Side-chain swaps in a minibinder against a TfoX/Sxy family protein

The binder covers a surface of the Amnibacterium sp. TfoX/Sxy family protein made mostly of β-strands and their connecting loops, where aromatic and aliphatic side chains lie among lysines, arginines and exposed backbone groups. All structures and binding effects described here come from computation, and none has been measured.

Target sequence: MANRVPESDAVFRDVVAGYAGSPAIEVKRMFGSDALCVDGKIACFVNGSGRLVAKLPEETSERLTRVGLAEPMALGGRKPMRGWFSVPLTEEVDWFALAGEAVEHVHALEQDKIDRA

Starting binder, 77 residues in three helices: MLSKKVKKLIKAFIKTLRKIRRLKRKRKAGEASEDDEEELENAYKQMEILYNAIKQEDGDNDDHQYFFVSLYNDIID

The predicted pose of the binder on its target:
């Protein structure tokens, strides 16, 4: 917690409050931050640098990356997490909307696994 | 390359995740007792203890948080 960005954590707290009570959404305190979870999986959280880290649909991540508003999460020689991006807190980005996209995307991926079983 | 101590901590972290998975499956089946719910809450606390211990040993950076999120999503169903 000592290296957190308070403004980012406060904005994300409001995002979490806006999604609390939605079906299948669970909020869990994990790894130093609150995380929005759906179907038992983490969809997004805020890291220590104050960026939103989210599993995003390809079209969203490509759009944001093209304009410099999303960075793929690099693991420094470890296996990359496909579809995970970090996004700054700026006026050009709506974290509330992106969190919703992440939740819907993870839910769709988990539903697809169930439908194929 | 990870140190021997960090590798040991990561193994313990994975074991804790497997316990969480087992308890969550029991809850989903409608079979979790009050003791099981307490054990589940304690397992989440242990997960955080191990995460923090690994950070202290291998350095504090955003890559650790991210790696453990990946492990969580791989193991928890």
């Amino acid at each position: 917690m000592a290296n957190r960005v308070p403004e980012s954590d406060a904005v994300f707290r409001d995002v979490v409050a806006g999604y609390a009570g939605s079906p299948a959404i669970e909020v869990k305190r994990m790894f130093g931050s609150d995380a929005l979870c759906v179907d038992g999986k983490i969809a997004c959280f805020v890291n220590g640098s104050g960026r939103l880290v989210a599993k995003l649909p390809e079209e969203t991540s490509e759009r944001l990356t093209r304009v410099g508003l999303a960075e793929p999460m690099a693991l420094g020689g470890r296996k990359p997490m496909r579809g995970w991006f970090s996004v700054p807190l700026t006026e050009e980005v709506d974290w509330f909307a992106l969190a919703g996209e992440a939740v819907e995307h993870v839910h769709a991926l988990e539903q697809d696994k169930i439908d194929r079983a | 390359m990870l140190s021997k101590k960090v590798k040991k901590l990561i193994k313990a972290f994975i074991k804790t995740l497997r316990k969480i998975r087992r308890l969550k499956r029991k809850r989903k089946a409608g079979e979790a007792s009050e003791d099981d719910e307490e054990e589940l809450e304690n397992a989440y606390k242990q997960m955080e203890i191990l995460y923090n211990a690994i950070k202290q040993e291998d350095g504090d950076n955003d890559d650790h948080q991210y790696f453990f999120v990946s492990l969580y999503n791989d193991i928890i169903d």

Each trial alters the parent, meaning the best design so far. Swaps are always in the binder, and target residues are identified as such.

Trial 1 combines Y51M and H64Q. Y51, in helix 2, rests against the target's F31, while H64, in helix 3, only grazes the target's R78. Predicted affinity decreases, and the parent is kept. M51 still reaches F31, but Q64 has no steady partner. The binder's M47 also loses the target's M30, and its E48 loses both packing and a backbone hydrogen bond with F31. Removing the ring may loosen this stretch of helix 2, although the two swaps cannot be judged separately.

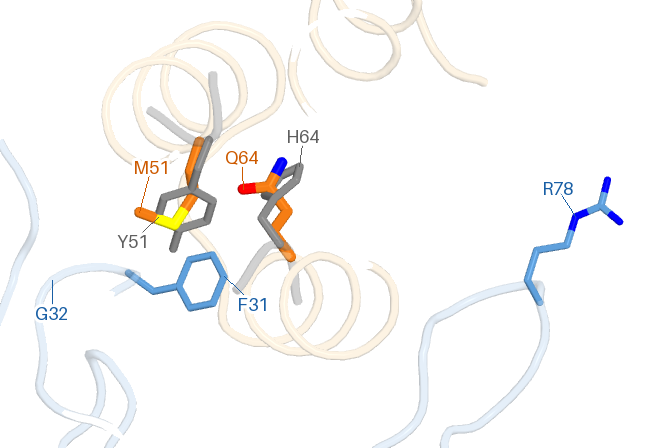
Y51M and H64Q with target F31, G32 and R78; in close-ups the old side chain is gray, the new one orange and the target's residues blue. The close-ups each come from a single predicted structure, whose polar contacts are dashed; the description keeps to bonds found in a majority of the models.

Trial 2 is M47Q, replacing a helix 2 methionine that lies against the target's M30 and F31. The variant ranks far lower and is set aside. It has no reliable bound pose, so its contacts cannot be read. In this parent, a polar amide may be a poor substitute for nonpolar packing.

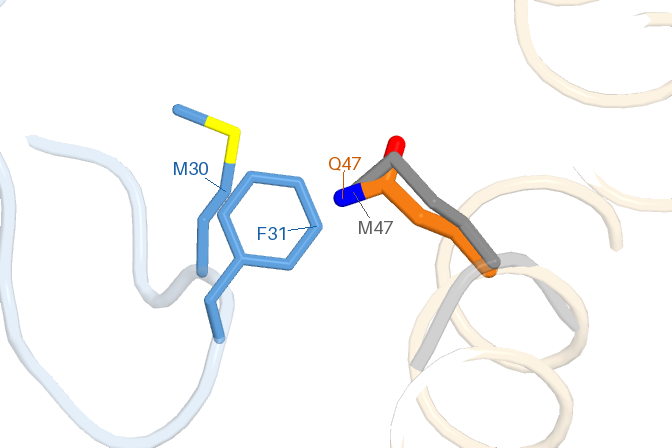
M47Q laid onto the earlier design's pose, with target M30 and F31.

Trial 3, Y72L, changes a helix 3 tyrosine that contacts the target's M30 and I42. The swap is predicted to destabilize the complex severely and is dropped. The variant cannot be placed on the target with confidence. Leucine is hydrophobic too, but probably lacks the reach and flat face needed to span these residues.

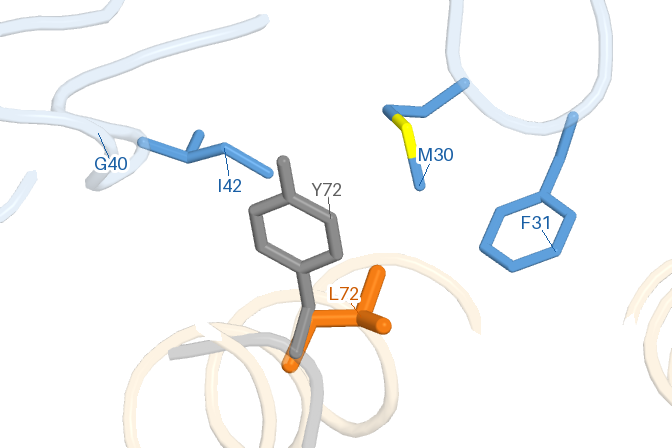
Y72L with target M30, F31, G40 and I42.

Trial 4 introduces N73M in helix 3. N73 packs against the target's K41 and I42, hydrogen-bonds to the I42 backbone, and bonds to K41 through its own backbone. The modelled interaction gets much weaker, so asparagine stays. No dependable pose emerges. A methionine side chain cannot donate a hydrogen bond, which plausibly leaves the target's strand edge without its partner.

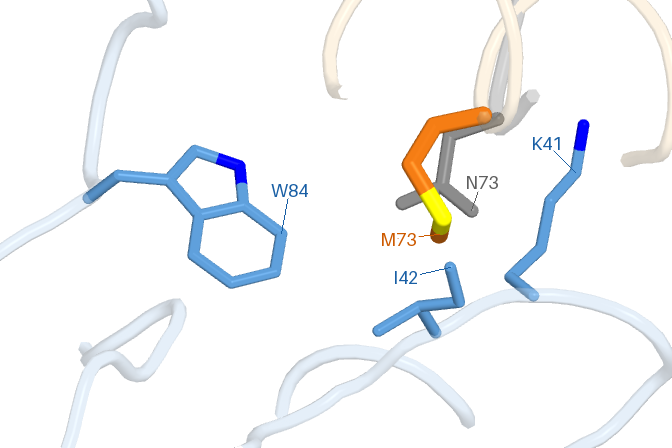
N73M laid onto the earlier design's pose, with target K41, I42 and W84.

Trial 5 makes the single swap Y51E at the tyrosine lying on the target's F31. It is predicted to be harmful and is not retained. E51 still touches F31, yet the binder's M47 and E48 lose the same contacts as in trial 1. That shared pattern suggests the tyrosine ring helps seat its neighbors in a way that neither flexible replacement does.

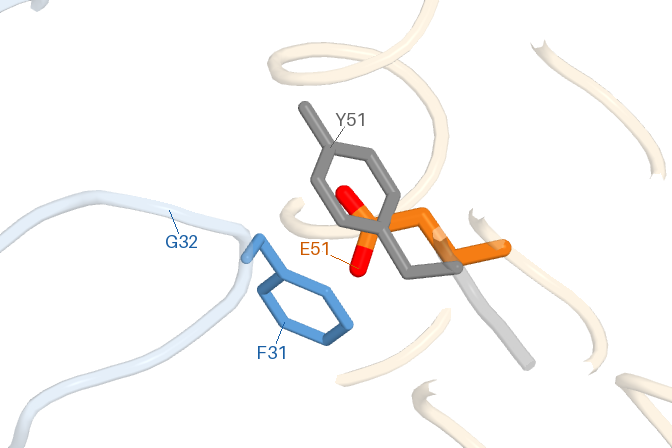
Y51E with target F31 and G32.

Trial 6 is Y44F, at a helix 2 ring that leans on the target's K28. Predicted affinity is essentially unchanged, and the parent stands. F44 keeps that packing, so the hydroxyl appears dispensable. Farther away, a hydrogen bond between the binder's D62 and the target's N47 disappears at no evident cost.

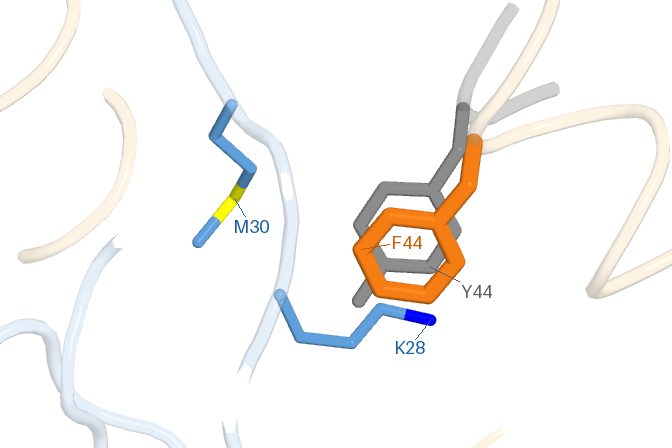
Y44F with target K28 and M30.

Trial 7 pairs L2N with D62N. L2, near the binder's N-terminus, brushes the target's R78. D62, in helix 3, packs against the target's N47 and hydrogen-bonds to N47, S49 and the G48 backbone. The pair is predicted to be harmless but brings no gain, and is not adopted. N2 makes no lasting contact, while N62 keeps the N47 packing and the S49 bond. The charge and other bonds at position 62 therefore seem unnecessary.

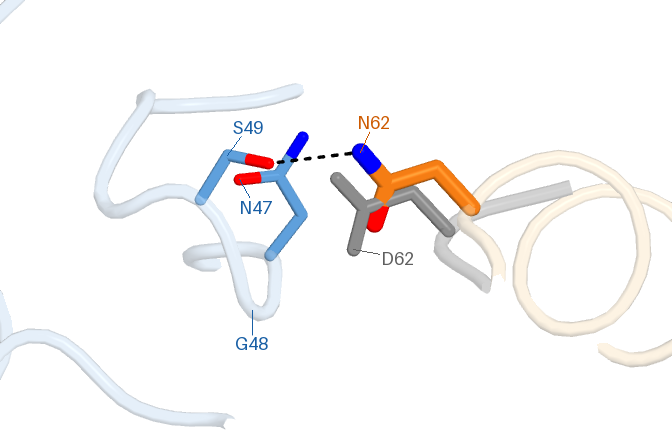
D62N with target N47, G48 and S49.

Trial 8 is Y66F in helix 3. Y66 sits among the target's M73, L75, M81 and W84 and hydrogen-bonds to the M73 backbone. Predicted affinity increases greatly, and this variant becomes the parent. F66 retains those packing partners and adds the target's F45 and V53, although the binder's V69 loses touch with W84. Without the hydroxyl, the ring can probably settle deeper into this hydrophobic pocket. Burying a polar group costs its bonds to water, and one bond to the target may not repay that.

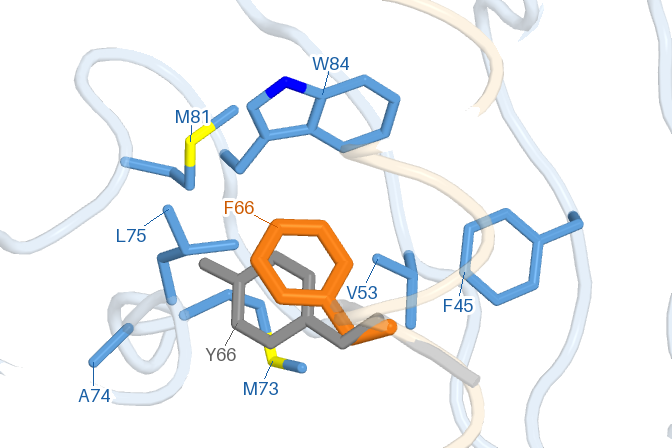
Y66F with target F45, V53, M73, A74, L75, M81 and W84.

Trial 9, F13M, alters a helix 1 residue in contact with the target's F31. The swap is predicted to stabilize the complex and is carried forward. M13 also touches F31. Along helix 2, the binder's E41 gains a salt bridge to the target's K28, and its E48 gains a hydrogen bond to the target's G32 backbone. A more pliable side chain may let the helices fit more closely around F31.

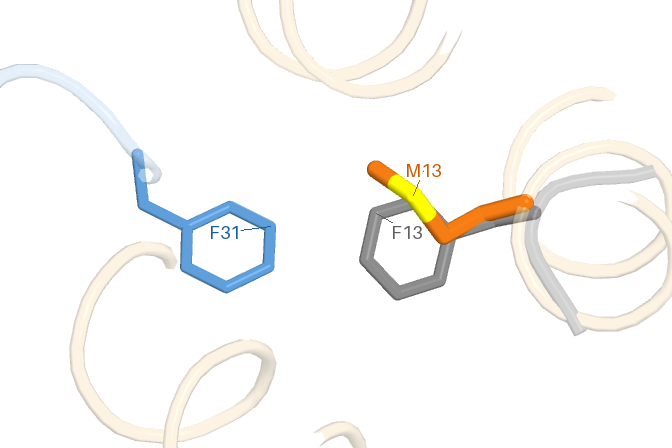
F13M with target F31.

Trial 10 brings together Y44E and F68L. In this parent Y44 lies against the target's K28 and M30, and F68, in helix 3, against the target's F31. The design ranks lower, and neither swap is kept. E44 forms a salt bridge with K28 and L68 still meets F31, but the binder's E41 loses its own bridge, and its M47 and E48 lose contact with M30. One ion pair thus replaces another while packing thins. Losing either ring could be responsible.

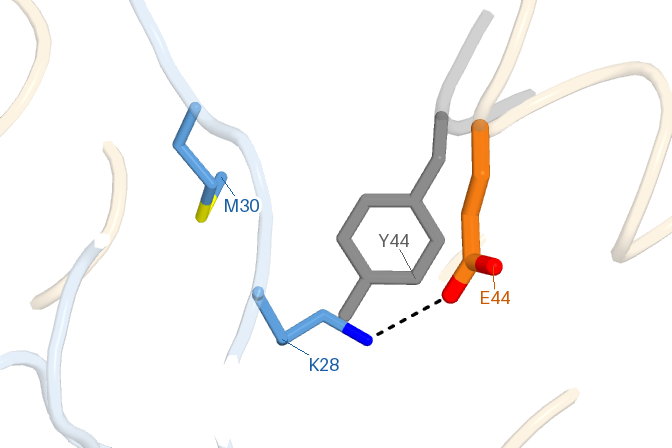
Y44E with target K28 and M30.

Trial 11 tests N73D at the asparagine that contacts the target's K41 and bonds to the target's I42 backbone. Predicted affinity decreases sharply, leaving the parent in place. The bound arrangement is too uncertain to interpret. Aspartate has nearly the same shape as asparagine but lacks its NH2 donor, and the nearby lysine apparently cannot compensate.

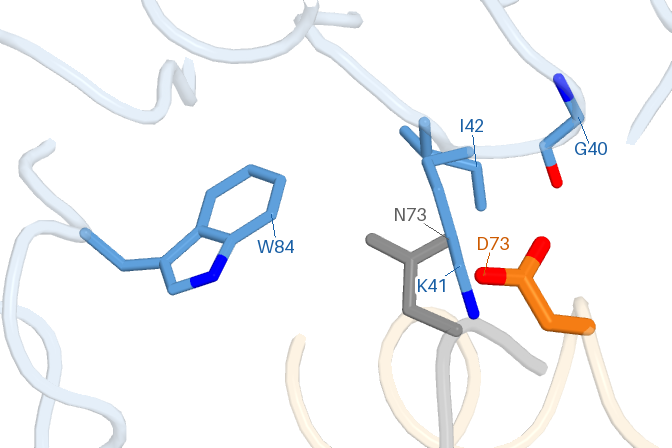
N73D with target G40, K41, I42 and W84.

Trial 12 tries N73Q, lengthening the same side chain beside the target's K41 and I42. This is predicted to be very harmful and is discarded. Again there is no trustworthy pose. Glutamine keeps the amide but carries it one carbon farther out, so the three replacements together suggest that the site needs both a donor and the right length.

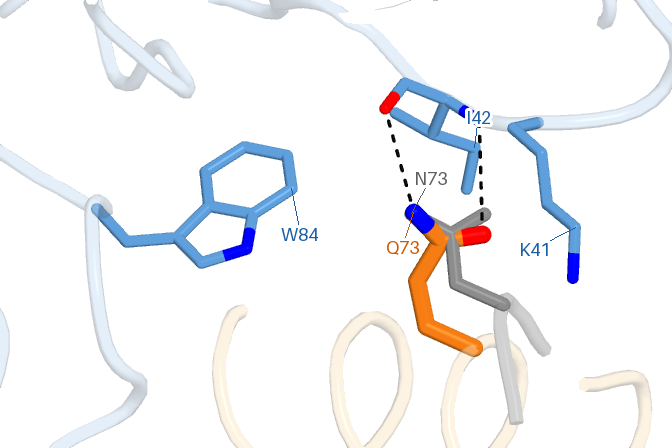
N73Q with target K41, I42 and W84.

Trial 13 combines K24F and D60P. K24, in helix 1, only skims the target's E26 and G40, while D60, in the loop before helix 3, contacts the target's A2. The modelled interaction gets stronger, and both swaps enter the parent. F24 packs against the target's D39 and G40, and P60 lightly touches the target's first three residues. The binder's Y72 gains a bond to the G40 backbone, and its E48 and Y51 gain packing, though its D62 and I76 each lose a hydrogen bond. The ring may cover the target's loop while proline stiffens the binder's, but their contributions are not separated.

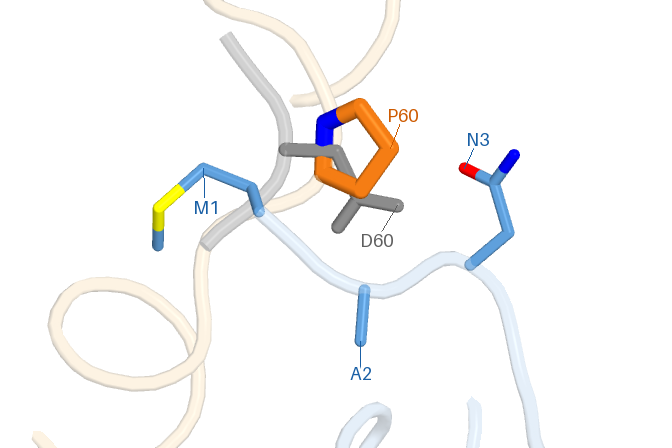
D60P with target M1, A2 and N3.

Trial 14 is S70V, at a helix 3 serine with only marginal contact to the target's L75 and M81. The variant ranks about level with the parent, which is retained. V70 packs against M81 and the binder's F66 and V69 pick up contacts, while its Q65 trades one hydrogen bond for another. Extra nonpolar contact at the pocket's rim seems to add little.

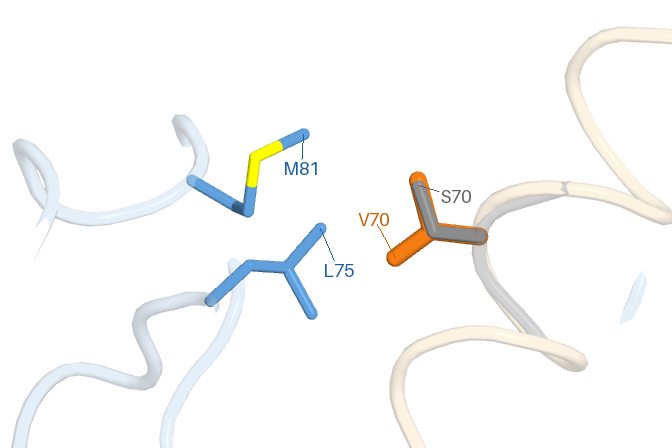
S70V with target L75 and M81.

Trial 15 applies M47Q to the current parent, where the methionine still contacts the target's M30 and F31. The swap is predicted to destabilize the complex and is not taken up. This time a pose is available: Q47 touches F31 and hydrogen-bonds to the target's K28 and R29 backbone, but no longer packs against M30. The binder's F24 leaves the target's G40, and its R27 loses a salt bridge to the target's E26. The new bonds may not make up for these losses.

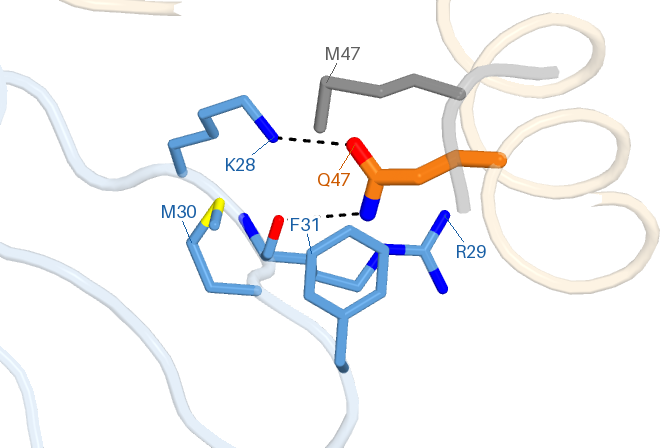
M47Q with target K28, R29, M30 and F31.

Trial 16 joins E37K to M47Q. E37, in helix 2, has no steady contact with the target, and M47 lies on the target's M30 and F31. Predicted affinity increases, and the double variant becomes the parent. Q47 now packs against both residues and hydrogen-bonds to the target's backbone at R29 and F31, while the binder's L17 also reaches F31. Since E37K is the only difference from trial 15, it makes the difference when Q47 is present, although it is never tested alone. K37 has no steady target partner either, so the contacts do not explain its effect.

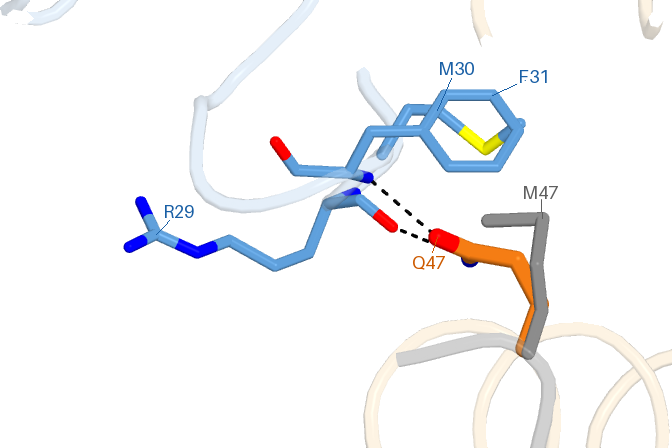
M47Q with target R29, M30 and F31.

Trial 17, E41K, reverses the charge of a helix 2 residue that forms a salt bridge with the target's K28. The modelled interaction is about as strong as before, and the parent stays. The binder's new lysine has no steady partner, and small packing changes occur nearby. The lost bridge was probably worth little, as is common for ion pairs exposed to water.

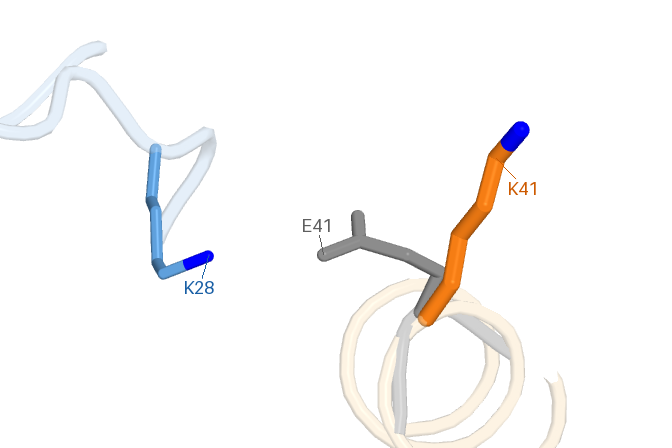
E41K with target K28.

Trial 18 is Q65E in helix 3. Q65 packs against the target's F45 and hydrogen-bonds to the target's S33 and F31 backbone. The variant ranks lower and is left behind. E65 keeps the S33 and F45 contacts and gains others, including a salt bridge to the target's R4 and a bond to the target's G48 backbone. However, the F31 bond is gone, and the binder's E48 loses packing against the target's M30 and F31. Glutamate cannot donate to a backbone carbonyl, which likely matters more than the added ion pair.

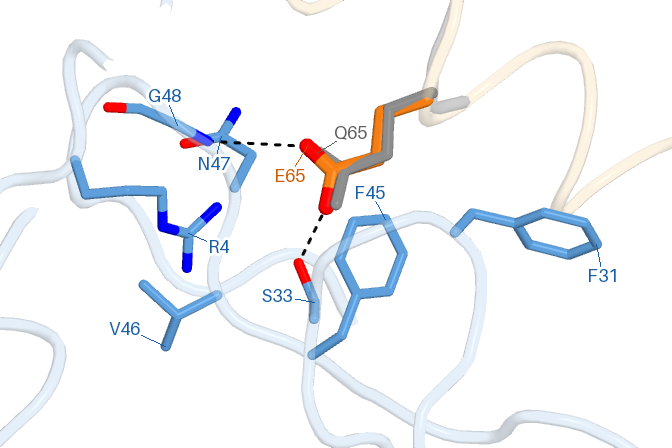
Q65E with target R4, F31, S33, F45, V46, N47 and G48.

Trial 19 pairs E48Q with F66M. E48 contacts the target's R29, M30 and F31 and bonds to its backbone at F31 and G32, while F66 fills the pocket lined by the target's V53, M73, L75, M81 and W84. Predicted affinity holds roughly steady, and the parent is kept. Q48 retains only the R29 contact. M66 occupies the same pocket, reaching the target's F45 instead of V53. Methionine appears to be an acceptable filler, although opposing effects of the two swaps could be cancelling.

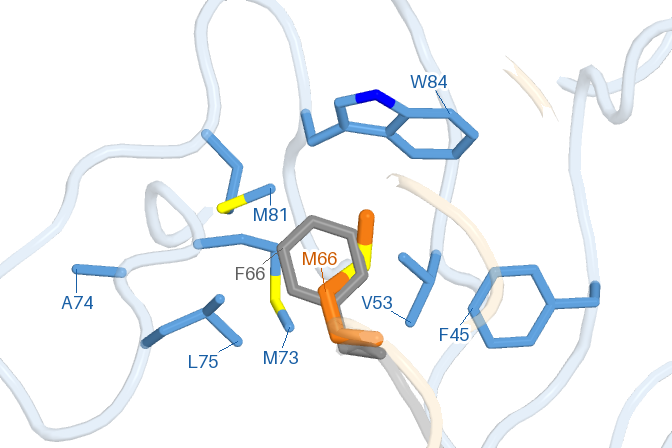
F66M with target F45, V53, M73, A74, L75, M81 and W84.

The best design overall comes from trial 16 and carries F13M, K24F, E37K, M47Q, D60P and Y66F. It ranks far higher than the start, and its interface is predicted with confidence.

Final binder: MLSKKVKKLIKAMIKTLRKIRRLFRKRKAGEASEDDKEELENAYKQQEILYNAIKQEDGPNDDHQFFFVSLYNDIID

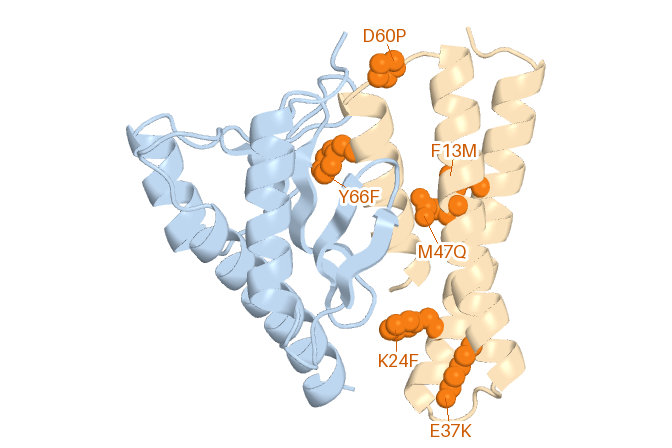
The whole final complex, with the target pale blue, the binder pale orange and side chains that differ from the start as orange spheres.

The predictions favor a binder that surrounds the target's M30 and F31 and fills the pocket beside the target's W84. That pocket prefers a nonpolar side chain at binder position 66, with phenylalanine well ahead of tyrosine. Around M30 and F31, the favored binder residues are methionine at 13 and tyrosines at 51 and 72, with either tyrosine or phenylalanine at 44. The target's exposed backbone calls for well-placed amides, namely the binder's Q65 and especially its N73. Glutamine at 47 is favored only in company with K37, and the binder's F24 and P60 are supported as a pair.

Changes to avoid are replacing the binder's N73, giving up its rings at 51 or 72, and putting an acid in place of its Q65. Salt bridges to the target's K28 or R4 bring little predicted benefit in these trials, whereas close nonpolar packing and hydrogen bonds matched to the target's backbone appear to carry the interface.